Mutating an antibody Fv against a YhbY family RNA-binding protein

The target, from a Candidatus Bathyarchaeota archaeon: MLTPREKKLIKKLSHDLKPLIRIGKNGVTPATIANIDKALNDHELIKIKYLEHKDQKNTLTRQITEETGSELINRIGNTIVLYREGPHQKRETHPTKKQTKTRR

The starting Fv: VH: QVQLKQSGPGLVQPSQSLSITCTVSGFSLTKYSMHWVRQSPGKGLEWLGVITRDGSNIYNTPFTSRLSINKDNSKSQVFFKMNSLQSNDTAIYYCARLVLLPTEKEEYWGQGTLVTVSA VL: DILLTQSPVILSVSPGERVSFSCRASQSIDKFLHWYQQRTNGSPRLLIKYASELVSGIPSRFSGSGSGTDFTLSINSVESEDIADYYCQQLYSWPLTFGAGTKLELK

The site is mostly helical. VL Trp94, Tyr92 and Phe32 cover target Pro30, Ala31 and Ala34, while VH Leu101, Pro102 and Thr103 of CDR-H3 lie along target Ile33, Ala34, Asp37 and Asn41. CDR-H2 meets target Glu66 and Glu67. Binder residues are marked VH or VL, and numbering is sequential along each chain. Structures and outcomes here come from computation, not measurement.

1. The first mutant takes VH aspartate 54 to phenylalanine. The aspartate rests against target Glu66, putting like charges close together. The mutation is predicted to leave binding about as it is, so aspartate stays. The ring also lies against Glu66, which suggests that the repulsion costs little at this spot.

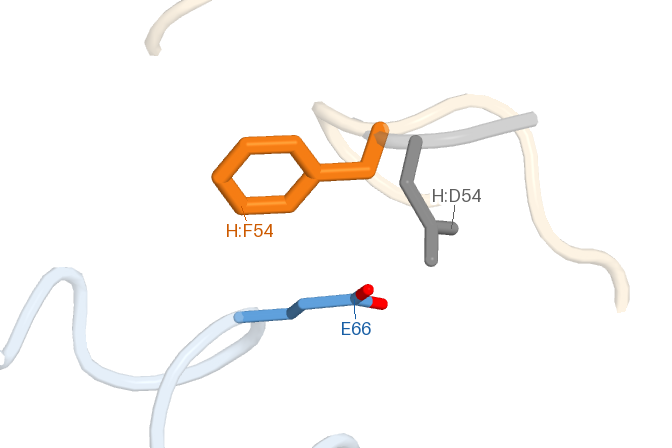
VH aspartate 54 to phenylalanine beside target Glu66, with the old side chain gray, the new one orange and the target blue. Dashes in these pictures mark polar contacts in a single prediction; the text follows the consensus of the predictions, so the two can differ.

2. VH serine 33 goes to leucine, VH leucine 100 to glycine and VH leucine 101 to methionine. The first two graze target Glu67 and Ala34 respectively, and the third sits against Ile33 and Asp37. Predicted affinity after these mutations is greatly reduced. No reliable bound arrangement emerges. Added bulk in CDR-H1 or a looser CDR-H3 could be responsible, but the effects cannot be separated.

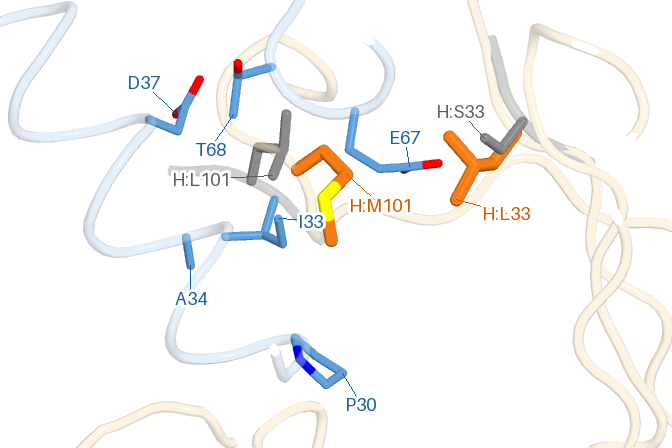
VH leucine 101 to methionine and serine 33 to leucine, superposed on the earlier pose near target Ile33, Asp37 and Glu67.

3. Next is VH threonine 103 to serine. The threonine hydrogen-bonds to target Asp37 through both backbone and side chain, and leans on Asp37 and Asn41. If you make this mutation, predicted binding stays roughly put, and threonine is retained. Serine gives up the packing but keeps both bonds, so these probably matter more than the methyl group.

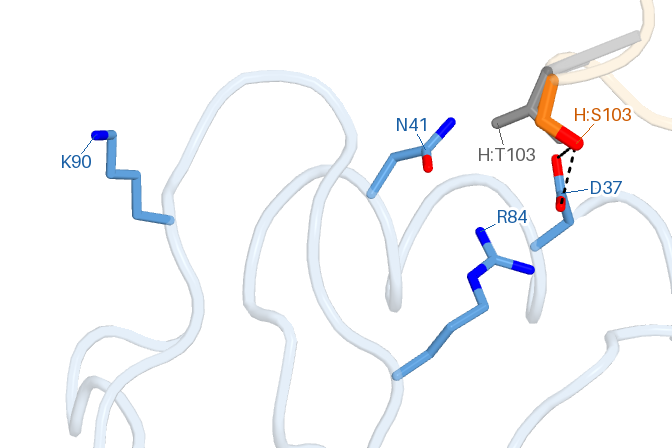
VH threonine 103 to serine, with target Asp37 and Asn41.

4. This mutant combines VH leucine 101 to asparagine, VH lysine 105 to glutamate and VL tyrosine 92 to tryptophan. The leucine contacts target Ile33 and Asp37, the lysine has no steady partner, and the tyrosine covers Ala31 while bonding to it backbone to backbone. Affinity is estimated to be far lower than that of the running best. The Fv cannot be placed with confidence. A polar amide beside target Ile33 is one plausible cause.

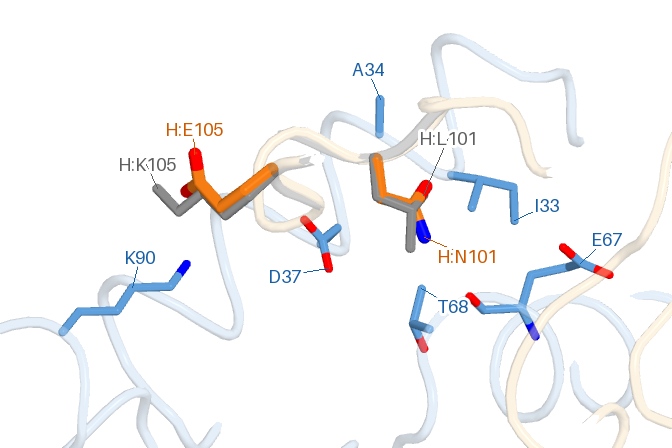
VH leucine 101 to asparagine and lysine 105 to glutamate, superposed on the earlier pose with target Ile33, Asp37 and Lys90.

5. In VL, phenylalanine 32 goes to serine, tyrosine 50 to phenylalanine and tyrosine 92 to glutamate. VL Phe32 spans target Ala31 and Ala34, VL Tyr50 brushes Ala34, and VL Tyr92 meets Ala31. Honestly, this looks like a large step backward in the prediction. There is no dependable pose to inspect, though removing two rings may leave the target's alanines poorly covered.

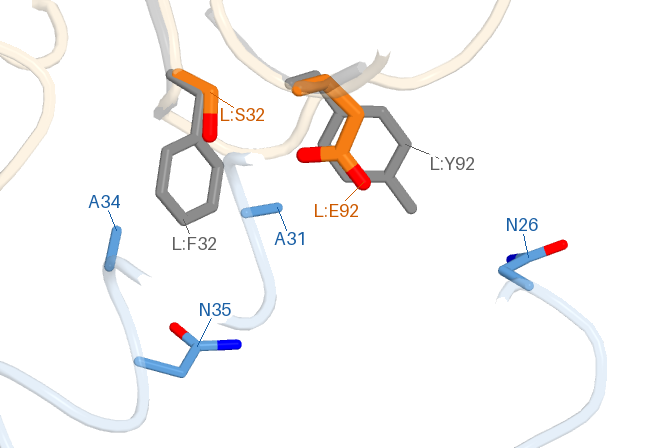
VL tyrosine 92 to glutamate and phenylalanine 32 to serine, with target Ala31 and Ala34.

6. Here VH arginine 53 goes to asparagine, VH leucine 101 to isoleucine and VL serine 93 to aspartate. The arginine hydrogen-bonds to the backbone of target Glu66 and Glu67, the leucine lies on Ile33 and Asp37, and the serine skims Pro30. The running best is expected to remain the better binder. Asparagine keeps only the Glu66 bond, isoleucine adds Ala34 to the leucine's contacts, and aspartate grazes Thr29 and Pro30. Losing arginine's reach and charge beside two glutamates may explain this, although that mutation is not isolated.

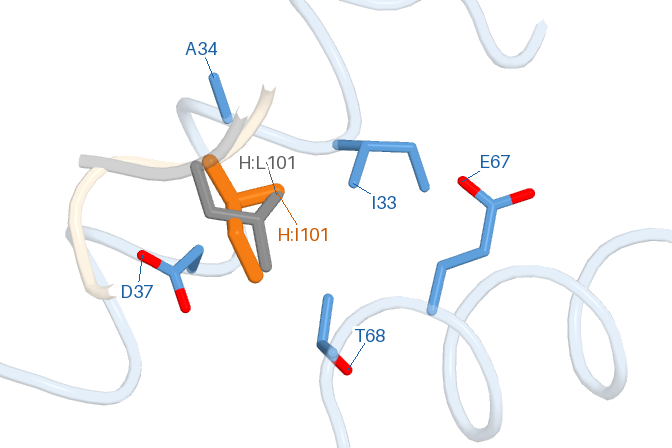
VH leucine 101 to isoleucine, with target Ile33, Ala34 and Asp37.

7. VL phenylalanine 32 goes to lysine, replacing the CDR-L1 ring over target Ala31 and Ala34. The mutation is predicted to weaken binding sharply. The complex no longer has a convincing geometry. Alanine methyls offer a charged amine nothing to pair with, so the patch likely prefers a broad nonpolar face.

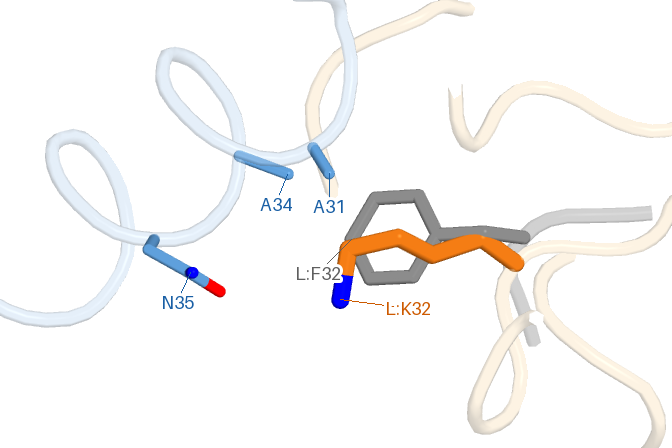
VL phenylalanine 32 to lysine, with target Ala31, Ala34 and Asn35.

8. VH leucine 101 to phenylalanine comes with VL leucine 91 to glycine and VL serine 93 to arginine. The VH leucine contacts target Ile33 and Asp37; both VL residues lightly touch Pro30, and VL Leu91 also grazes Ala31. Computed affinity afterward is much reduced. The binding mode is uncertain, so contacts cannot tell us why. Crowding at CDR-H3 and a more flexible CDR-L3 are both possible.

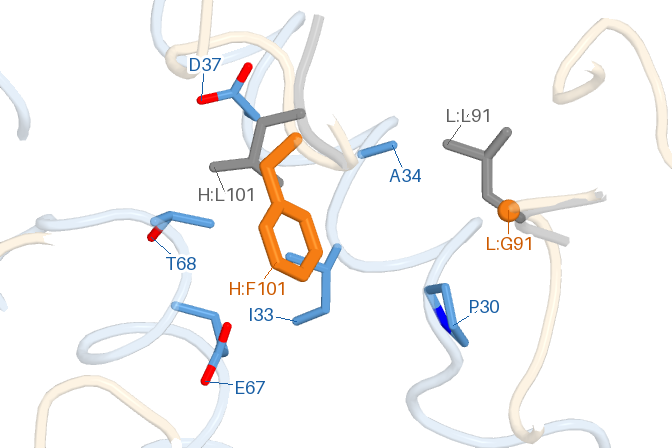
VH leucine 101 to phenylalanine and VL leucine 91 to glycine, superposed on the earlier pose near target Pro30, Ile33 and Asp37.

9. Now take VL tyrosine 92 to isoleucine. The tyrosine both packs against target Ala31 and shares a backbone hydrogen bond with it. If you make this mutation, predicted binding goes down. The bond survives but the packing is lost. Perhaps a beta-branched side chain fits this part of CDR-L3 awkwardly while offering nothing in place of the ring.

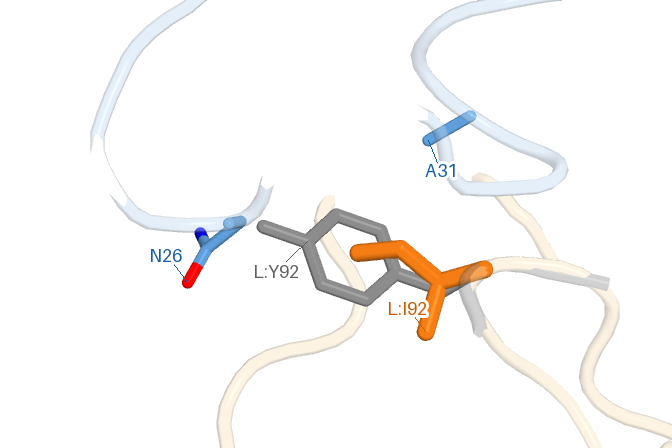
VL tyrosine 92 to isoleucine, with target Asn26 and Ala31.

10. VH leucine 100 goes to methionine, VL tyrosine 92 to alanine and VL serine 93 to asparagine. The leucine just reaches target Ala34, the tyrosine holds Ala31, and the serine skims Pro30. Affinity is estimated to be higher, and this mutant becomes the running best. Methionine settles against target Pro30. Alanine keeps the Ala31 backbone bond and adds one from its backbone to Thr29, while asparagine brushes Thr29 and Pro30. The tyrosine ring is evidently dispensable in this setting. The new packing and bonding may both help, but no single mutation can take the credit.

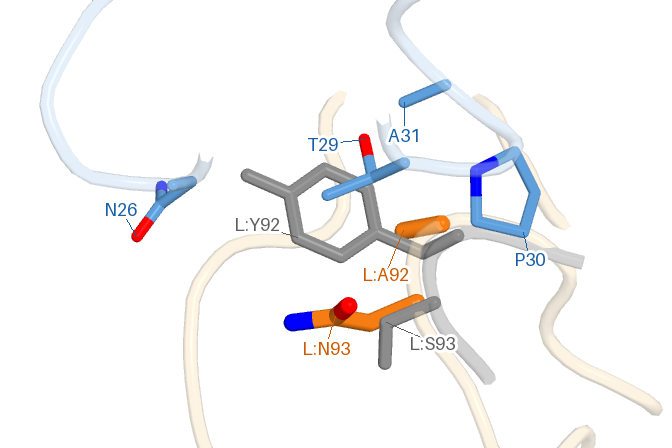
VL tyrosine 92 to alanine and serine 93 to asparagine, with target Thr29, Pro30 and Ala31.

11. On that background, VH arginine 53 goes to leucine, VH leucine 101 to glycine and VL leucine 91 to phenylalanine. The arginine bonds to the target backbone at Glu66 and Glu67 and rests on Glu67. The VH leucine covers Ile33 and Asp37, and the VL leucine grazes Pro30 and Ala31. As modelled, this looks like a long step backward. No trustworthy pose remains. Leucine cannot make arginine's side-chain bonds and glycine has no side chain to pack, so two contact patches may suffer together.

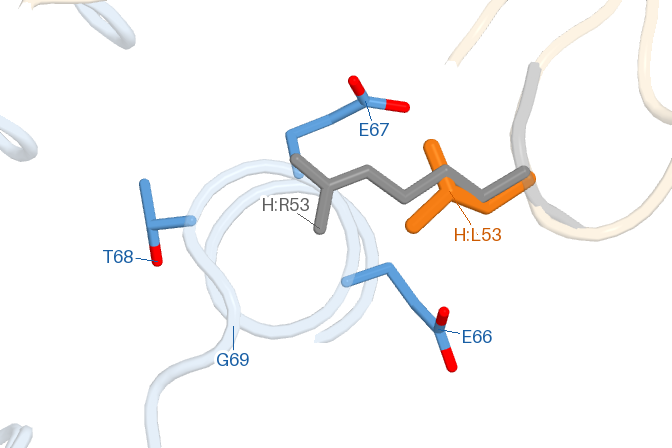
VH arginine 53 to leucine, superposed on the earlier pose beside target Glu66 and Glu67.

12. VH leucine 101 to tyrosine changes only the residue over target Ile33 and Asp37. If this goes ahead, the running best is expected to be the better binder. Tyrosine retains both contacts and adds Ala34, so lost contacts do not explain the drop. Isoleucine also reached Ala34 in a mutant predicted to be weaker, hinting that leucine's shape matters more than extra coverage.

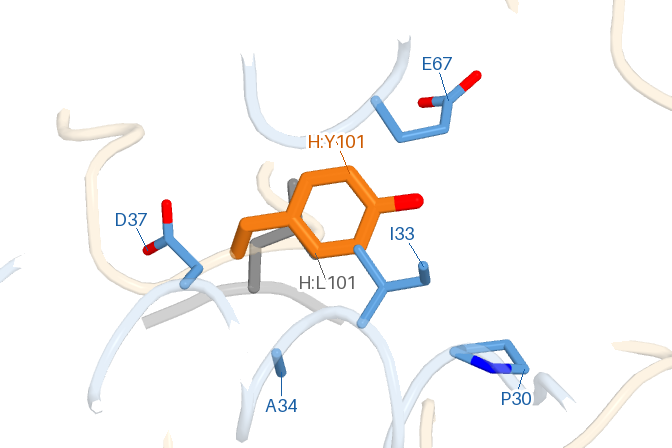
VH leucine 101 to tyrosine, with target Ile33, Ala34 and Asp37.

13. VH threonine 52 goes to asparagine. In the running best, this CDR-H2 threonine only brushes target Glu67. The mutation leaves computed binding essentially as is, and is not carried forward. Asparagine makes the same glancing contact, so the position probably contributes little.

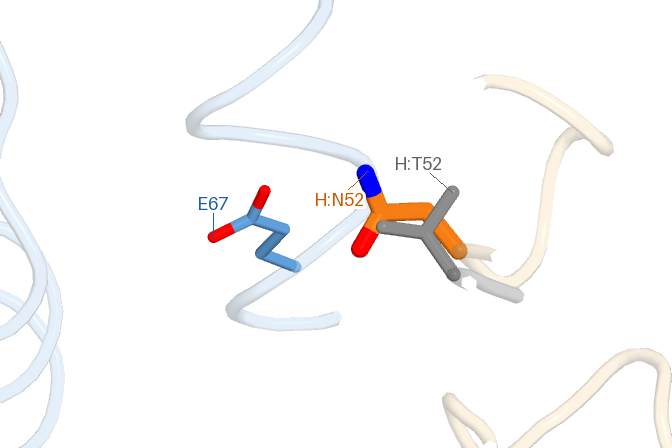
VH threonine 52 to asparagine, with target Glu67.

14. VH threonine 103 to tyrosine replaces the residue that hydrogen-bonds to target Asp37 and lies against Asp37 and Asn41. Predicted affinity after this mutation is reduced. The pose shifts, both Asp37 bonds disappear, and tyrosine keeps only the Asn41 packing. Since serine is tolerated, the position seems to need a small residue with its hydroxyl near the backbone.

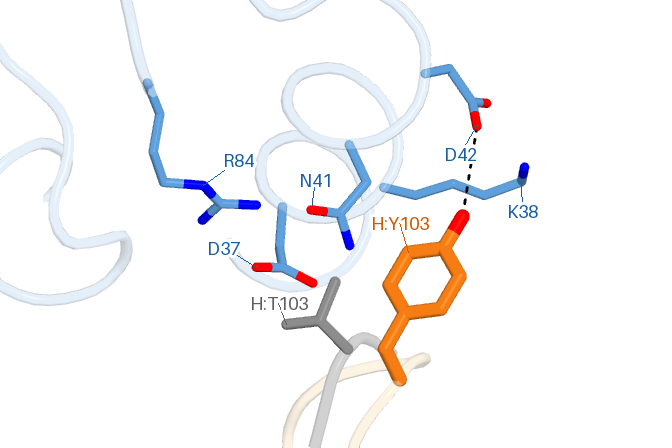
VH threonine 103 to tyrosine, with target Asp37, Lys38 and Asn41.

15. VL leucine 91 to valine shortens a side chain that lightly touches target Pro30 and Ala31. If you make this mutation, predicted binding goes up, and valine joins the running best. Its own contacts are just as faint. Elsewhere, VH Arg53 gains packing against target Glu66, and VL Ala92 loses its bond to Thr29. Local contacts do not explain the gain; the smaller residue may let the Fv seat a little differently.

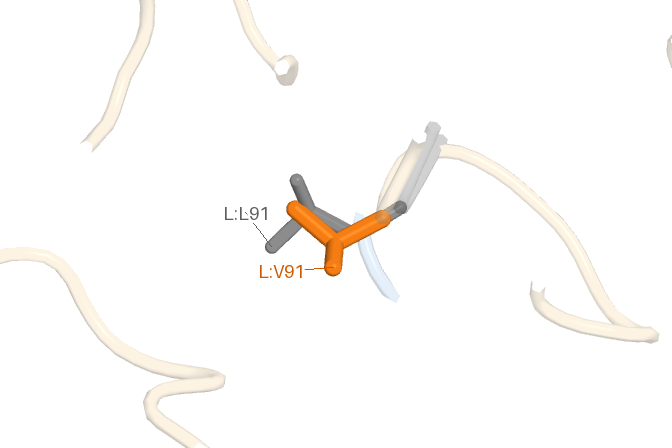
VL leucine 91 to valine, with no target residue near enough to draw.

The best design overall carries VH Met100 with VL Val91, Ala92 and Asn93. It is predicted to bind far better than the start, with moderate confidence in the modelled interface.

Its sequence: VH: QVQLKQSGPGLVQPSQSLSITCTVSGFSLTKYSMHWVRQSPGKGLEWLGVITRDGSNIYNTPFTSRLSINKDNSKSQVFFKMNSLQSNDTAIYYCARLVMLPTEKEEYWGQGTLVTVSA VL: DILLTQSPVILSVSPGERVSFSCRASQSIDKFLHWYQQRTNGSPRLLIKYASELVSGIPSRFSGSGSGTDFTLSINSVESEDIADYYCQQVANWPLTFGAGTKLELK

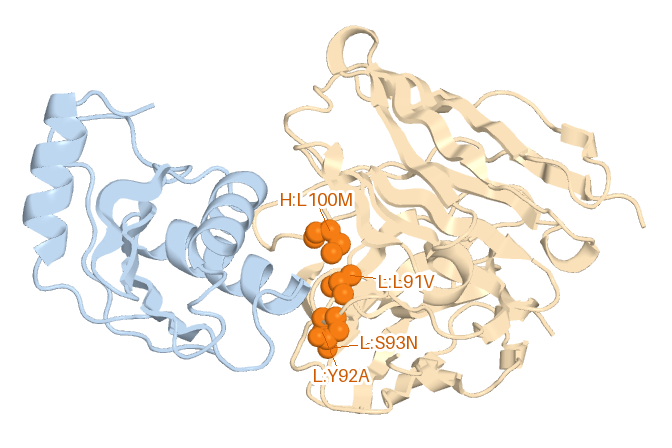
The final complex, with the target pale blue, the binder pale orange and side chains that differ from the start as orange spheres.

The predictions favor nonpolar cover along the target helix from Pro30 to Ala34: VH Met100 and VL Trp94 on Pro30, the VL Phe32 ring over Ala31 and Ala34, VH Leu101 on Ile33, and VH Pro102 on Ala34. Hydrogen bonds complete the interface, from a small hydroxyl residue at VH 103 to target Asp37, from VH Arg53 to the backbone of Glu66 and Glu67, and between the backbones of VL 92 and target Ala31. In CDR-L3 they favor valine at VL 91 and, alongside its companion mutations, alanine at VL 92. VH 52 and 54 each tolerate the one substitution tried.

They disfavor lysine at VL 32, isoleucine at VL 92 and tyrosine at VH 101 or 103. Every mutant that replaces VH Leu101 or Arg53, or puts glycine into a CDR3, is also predicted to bind worse, though most of that evidence comes from combined mutations.